The binder covered a patch of strands and loops on a TonB-dependent receptor from Gilvibacter, where exposed hydrophobic side chains lay among polar and charged ones. It was a 71-residue minibinder that met this surface with two helices. All structures and binding outcomes described here were computed, not measured.

Target sequence: MLSLFANPVFAQARTVSGVVSSTDGPLEGATVILKGSLDYVITDEDGKFEFPRELNKDDVLLITALGLEDAEVVIEADTNFISPILADDPVVIIAALRTEPSKKSQQPEQQ

Starting binder: SSALEMAIRRRRAFIRGNIAQNTQRVADNQAEIDRLRGGGLDSEEAEILKAIFAGPLAHWQQQLREFDAAT

A model of the two together, with the target as the first chain:
């Protein structure tokens, strides 16, 4: 309520959250890993996560889940929310890598 | 009931599957470290990947302990 000043010591609001899904819907227990660090988070029962540290442009998240192919998401300058879809077929993963929440629904675009 | 028993078994299998997958990732990166060092090559990336998967592995091992204690 009071923060009228930019403060470089203050934590930047570059947190990234998202929902990890398969073609069957949100995935509990998926691992979201910042490549090059030991930081990770495990998705909740709705497939949701909030990454436990700030991320920068060009950071790469490695996303893994039991029985599915790994996905990588490159963080852009304005990335705050990601909706990766994991599949057991690398072709499908590539096509879905840039899924965005602008559609409000992930349903039909997993092809 | 039978439905409850099946749900418990599915949850345990899910936890154990994640342990097995992360164990395999750690082992794969250790083998890559050994191969690269044996060839005189830089192993830093594989060392980082091994360390990265140790965290999730420990998470799922703890989940199994907590699950077994609760059931």
């Amino acid at each position: 309520m009071l923060s009228l000043f930019a403060n470089p010591v203050f934590a930047q609001a570059r947190t990234v959250s998202g929902v990890v899904s398969s073609t069957d819907g949100p995935l509990e227990g998926a691992t979201v890993i910042l490549k090059g660090s030991l930081d990770y988070v495990i998705t909740d029962e709705d497939g949701k996560f909030e990454f436990p540290r700030e991320l920068n442009k060009d950071d790469v998240l490695l996303i893994t889940a039991l029985g599915l192919e790994d996905a990588e998401v490159v963080i852009e300058a304005d990335t705050n929310f990601i909706s990766p879809i994991l599949a057991d077929d690398p072709v499908v993963i590539i096509a879905a890598l840039r899924t965005e929440p602008s559609k409000k629904s992930q349903q039909p675009e997993q092809q | 009931s039978s439905a409850l028993e099946m749900a418990i078994r599915r949850r345990r299998a899910f936890i154990r599957g994640n342990i097995a997958q992360n164990t395999q990732r750690v082992a794969d990166n250790q083998a890559e470290i050994d191969r690269l060092r044996g060839g005189g090559l830089d192993s830093e990336e594989a060392e980082i990947l091994k360390a990265i998967f140790a965290g999730p592995l420990a998470h799922w091992q703890q989940q199994l302990r907590e699950f077994d204690a609760a059931t």

At the start, the binder's first helix touched target Thr64 and Leu66 and formed salt bridges to Glu28 and Asp70. Its second helix lay across target Gly29, Thr31, Ile33, Tyr40 and Ile42. Every substitution below was made in the binder.

## Variant 1

Phe14Ile+Ala51Glu+Ile52Phe was predicted to worsen binding greatly. Binder Ile52 had rested against target Ile33, while Phe14 and Ala51 only grazed the surface. The variant could not be placed with confidence, so crowding by the new ring at 52 remained just one possible cause.

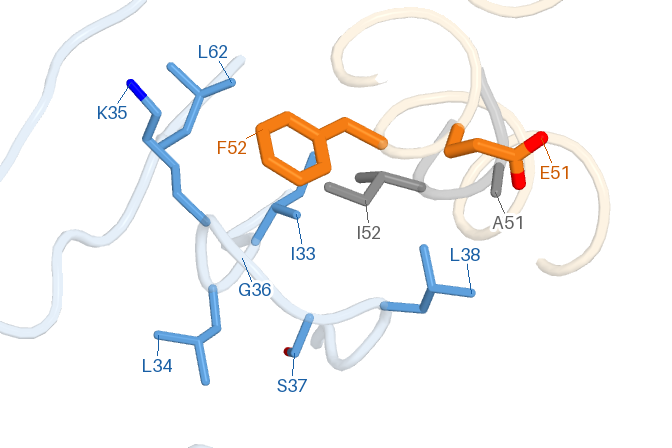
Ile52Phe and Ala51Glu near target Ile33 and Leu38, with old side chains gray, new ones orange and target residues blue. Dashes in these pictures mark polar contacts in a single prediction; some don't hold up in repeat predictions, and the text doesn't count them.

## Variant 2

In the Met6Glu variant, the binder's modelled hold on the target was essentially unchanged. Neither side chain made lasting contact from this first-helix position, which probably explains why the added charge mattered little.

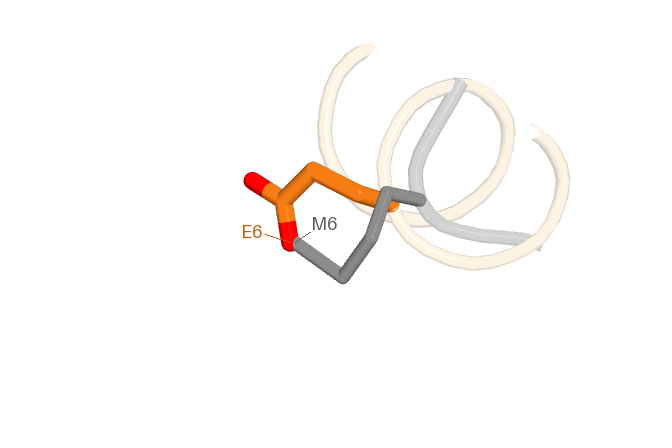
Met6Glu, with no target residue close enough to draw.

## Variant 3

With Ile48Thr+Ala51Met+Phe53Tyr in place, the binder was predicted to underperform the best design so far, still the starting sequence. On the second helix, Met51 gained packing against target Leu38, Tyr53 kept the contact with target Ile33, and position 48 stayed clear. These contacts did not explain the loss.

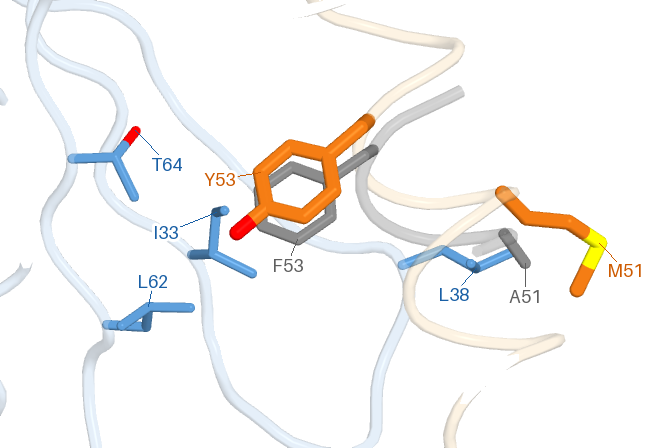
Phe53Tyr and Ala51Met with target Ile33, Leu38, Leu62 and Thr64.

## Variant 4

With Gln21Leu+Arg25Phe+Gly55Val, the predicted association deteriorated sharply. Binder Leu21 still touched target Leu66 but could not replace glutamine's hydrogen bond to the Gly67 backbone. Phe25 lost arginine's contact with target Thr64 and its salt bridge to Asp70. Val55 met target Tyr40 through packing instead of a backbone hydrogen bond. Hydrophobic groups were apparently poor replacements for these polar links.

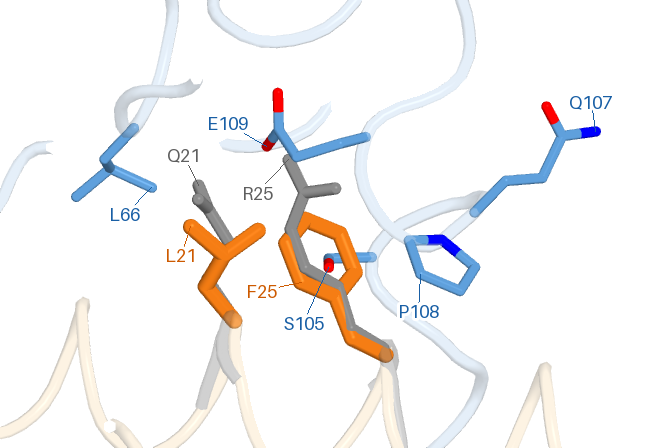
Gln21Leu and Arg25Phe with target Leu66, Ser105, Gln107, Pro108 and Glu109, the old binder laid onto the new pose.

## Variant 5

Gly17Ala left computed binding about as it was. The added methyl group turned a glancing contact with target Leu66 into proper packing, but brought no evident advantage.

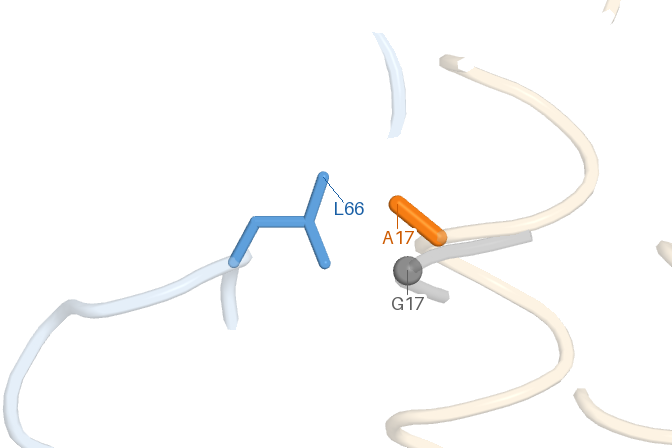
Gly17Ala beside target Leu66.

## Variant 6

Gly40Ser was predicted to improve binding, and this variant became the best design so far. Neither residue made steady target contact from this binder loop, although binder Ala51 now settled against target Leu38. Serine is less flexible than glycine and may have acted indirectly, by changing how the loop positioned the second helix.

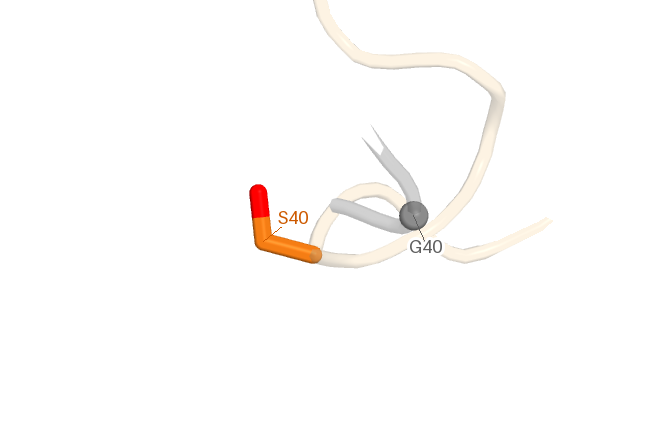
Gly40Ser, the old binder laid onto the new pose, with no target residue near enough to show.

## Variant 7

In the Thr23Ser variant, the predicted hold on the target stayed about the same. This first-helix position had no persistent target partner before or after, so its methyl group seemed dispensable.

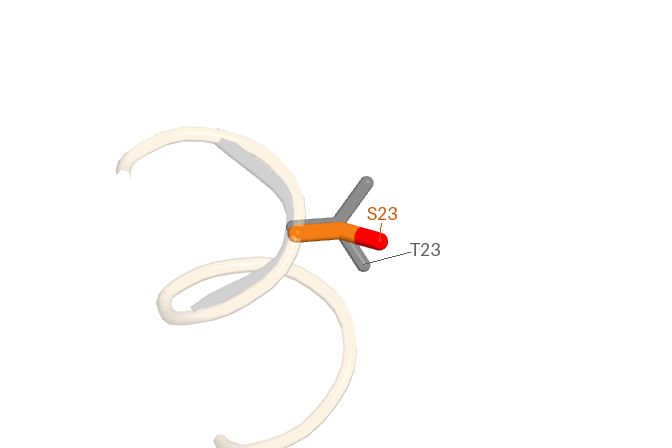
Thr23Ser, with no target residue within drawing range.

## Variant 8

With Ile19Met+Leu41Arg+Pro56Ala in place, the binder was predicted to outbind the best design so far. All three substitutions were carried forward alongside Ser40. Binder positions 19 and 41 stayed off the target. Pro56 had pressed on target Thr31 and Tyr40, whereas Ala56 only brushed them and Ile42.

The second helix's contacts shifted: Ile48 gained target Leu38, and Ile52 gained Leu38 and Tyr40, while Ala51's packing and Gly55's hydrogen bond were lost. Removing a proline may have let the helix seat its isoleucines better, but no substitution was tested alone.

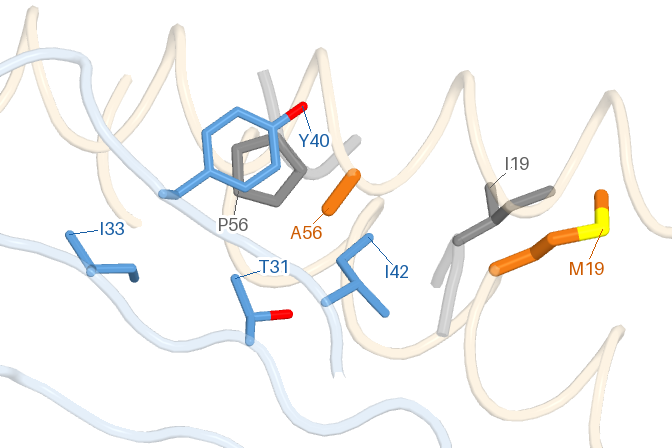
Pro56Ala and Ile19Met, with target Thr31, Ile33, Tyr40 and Ile42.

## Variant 9

With Asn18Arg, the modelled association deteriorated. Binder Asn18 had lain against target Leu66; the longer arginine instead reached Gly29 and hydrogen-bonded to the Glu28 backbone. Binder Trp60 gained target Ile42, but Gln21 lost its bond to target Gly67. The new contacts apparently did not repay the weakened grip around Leu66.

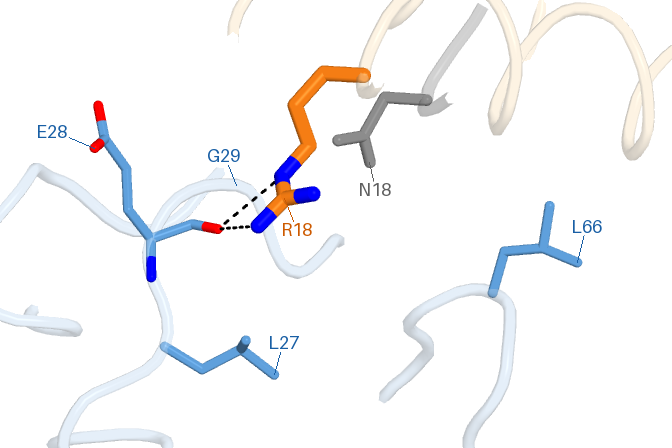
Asn18Arg among target Leu27, Glu28, Gly29 and Leu66.

## Variant 10

Gly17Asp+Leu49Phe+Ala56Glu greatly weakened predicted binding. Binder Asp17 still only skimmed target Leu66, while Phe49 extended from target Ile33 to Leu62. Glu56 lay against target Thr31, Tyr40 and Ile42, hydrogen-bonding to Thr31, and Arg25 gained a bond to target Thr64. However, the binder's Gln21 lost its bond to Gly67, Ile48 left Ser37 and Phe53 left Thr64. Placing carboxylates beside hydrophobic surface may have been costly.

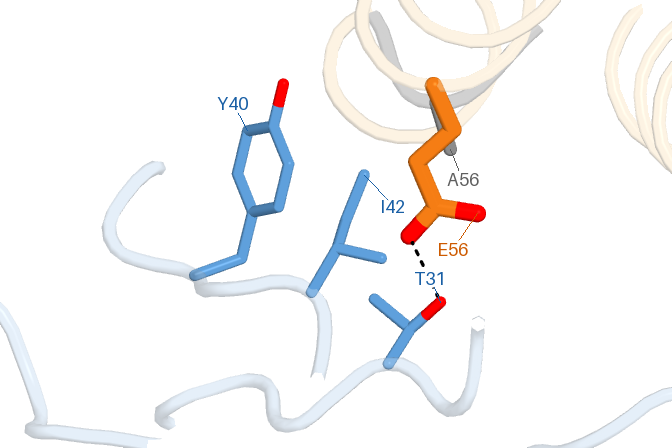
Ala56Glu with target Thr31, Tyr40 and Ile42.

## Variant 11

Glu45Asn+Ile48Ala+Ala51Val was predicted to leave binding roughly alone. The binder gave up a faint contact from position 45 to target Lys35, and most of Ile48's packing on the target's Gly36–Leu38 loop. Val51 moved against that loop's Leu38, perhaps compensating.

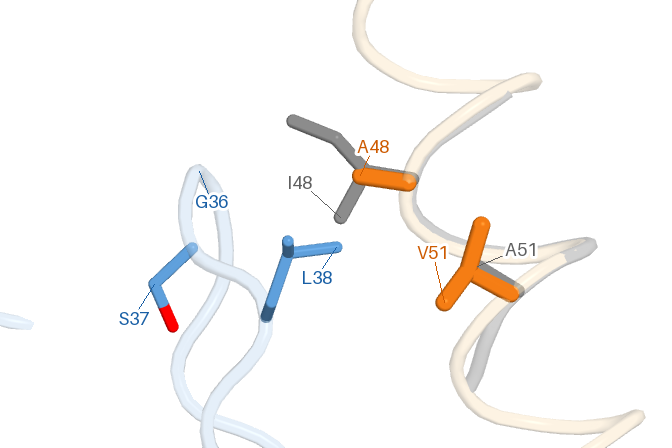
Ile48Ala and Ala51Val beside target Gly36, Ser37 and Leu38.

## Variant 12

In the Trp60His variant, the computed hold on the target was little changed. Both rings lay over target Gly29, whose lack of a side chain leaves room for a flat partner. Elsewhere, binder Phe14 reached target Leu66, Gln21 hydrogen-bonded to the Ala65 backbone and Gln63 to Glu28, while Ile48 left Ser37. The smaller ring seemed sufficient.

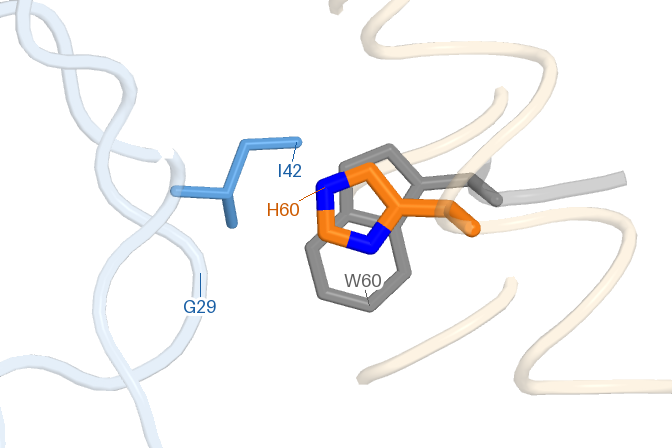
Trp60His with target Gly29 and Ile42.

## Variant 13

With Arg11Ala+Gln21Met+Phe53Ser in place, the binder was expected to fall short of the best design so far. Ala11 lost the salt bridge to target Glu28. Met21 touched target Ala65 and Leu66 without bonding to Gly67, and Ser53 abandoned target Ile33 and Thr64. Any of these losses could have contributed.

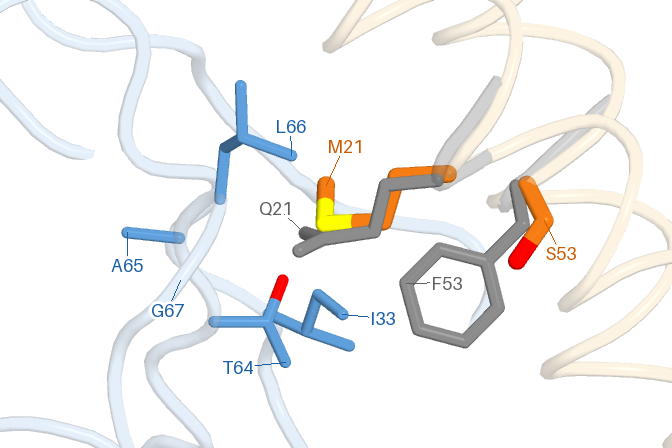
Gln21Met and Phe53Ser with target Ile33, Thr64, Ala65, Leu66 and Gly67.

## Variant 14

With Ile52Thr+Ala56Trp+His59Val, the predicted association deteriorated severely. Binder Ile52 had spanned target Ile33, Leu38 and Tyr40, and His59 had covered target Ile42. No reliable arrangement emerged for the variant. Shrinking both residues while inserting a bulky ring between them plausibly spoiled the second helix's fit.

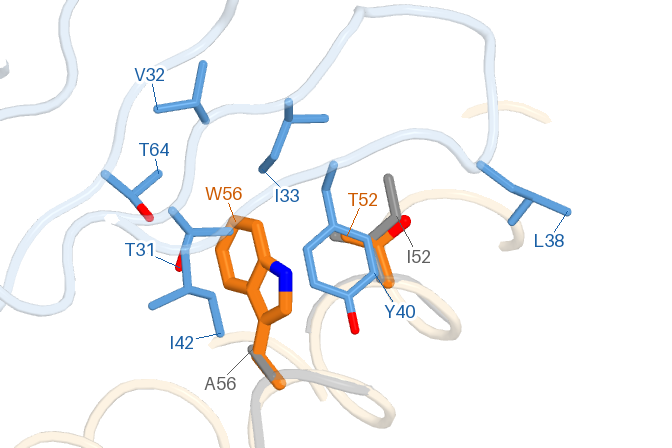
Ile52Thr and Ala56Trp near target Thr31, Ile33, Leu38, Tyr40 and Ile42, the variant laid onto the earlier design's pose.

## Variant 15

Asn18Ser+Arg25Gly+Ile52Met weakened modelled binding drastically. It altered the binder's partners for target Leu66, Asp70 and the Ile33 patch at once, and the resulting complex was too uncertain to interpret. Glycine cannot form a salt bridge and tends to destabilize helices, which may have contributed.

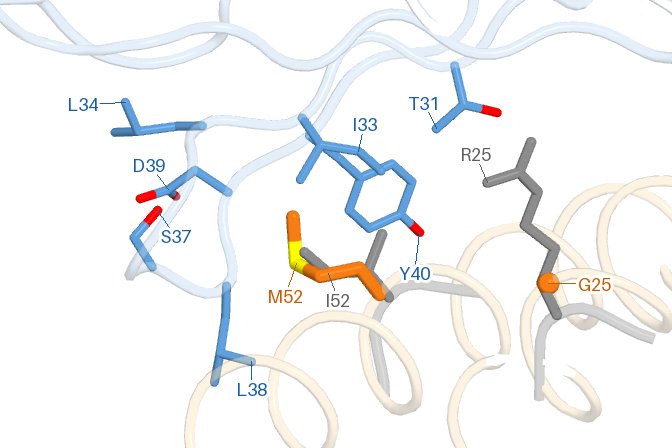
Ile52Met and Arg25Gly, with target residues including Ile33, Leu38 and Tyr40.

## Variant 16

Phe14Asn+Asn18Phe+Ile52Leu was predicted to worsen binding greatly. Binder Leu52 kept isoleucine's partners, but Asn14 lost phenylalanine's contact with target Glu28. Like arginine earlier, Phe18 left target Leu66 for Glu28 and Gly29; again Trp60 gained target Ile42 and Gln21 lost its hydrogen bond. Binder Ile48 also left target Gly36 and Ser37. The repetition suggested that bulk at 18 disturbed the first helix.

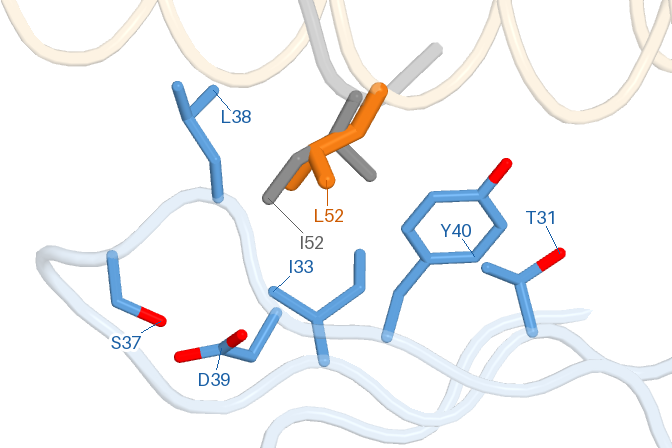
Ile52Leu near target Thr31, Ile33, Leu38 and Tyr40.

## Variant 17

In the Gly17Val+Leu49Met+Ala51Tyr variant, the predicted hold on the target was weaker. Binder Val17 and Tyr51 pressed more closely on target Leu66 and Leu38, respectively, and Met49 kept Ile33. Yet the binder's Asn18 lost Leu66, Gln21 lost its bond to Gly67 and Ile48 lost Gly36. Valine may have displaced its neighbors from the loop around Leu66.

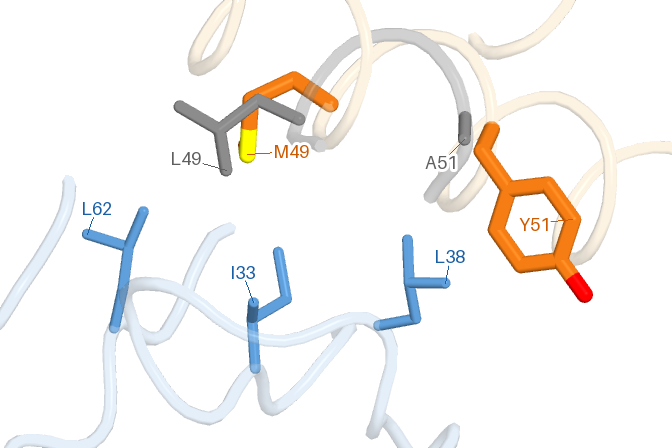
Leu49Met and Ala51Tyr with target Ile33, Leu38 and Leu62.

## What the target favored

The best design overall was variant 8, carrying Ile19Met+Gly40Ser+Leu41Arg+Pro56Ala. Its interface was modelled confidently, and it was predicted to bind far better than the starting design.

Final binder: SSALEMAIRRRRAFIRGNMAQNTQRVADNQAEIDRLRGGSRDSEEAEILKAIFAGALAHWQQQLREFDAAT

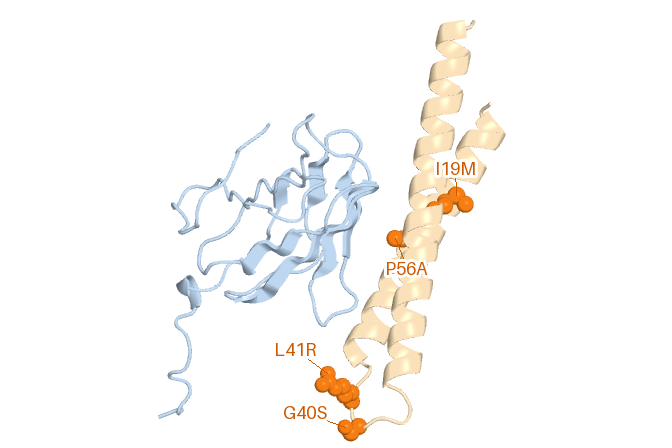
The final complex, with the target pale blue, the binder pale orange and side chains that differ from the start as orange spheres.

On the first helix, the predictions favored keeping Arg11 and Arg25 opposite target Glu28 and Asp70, Phe14 against Glu28, and compact Asn18 against Leu66. Binder Gln21 appeared especially useful: every variant seen to lose its hydrogen bond to the target's Gly67 backbone fared worse, although other changes always accompanied that loss.

On the second helix, they favored hydrophobic Leu49, Ile52 and Phe53 around target Ile33, with Ile52 also reaching Leu38 and Tyr40. Binder Ile48 covered the Leu38 loop, though alanine was tolerated alongside Val51 and Asn45. His59 suited target Ile42, and either tryptophan or histidine at 60 suited Gly29. Ser40 helped from the binder's loop without steady target contact.

The predictions argued against large residues at binder position 18 and, less certainly because the substitutions came in groups, against bulk or negative charge at 17 and 56, or hydrophobic replacements at 21 and 25. Added contacts brought little when established ones were lost.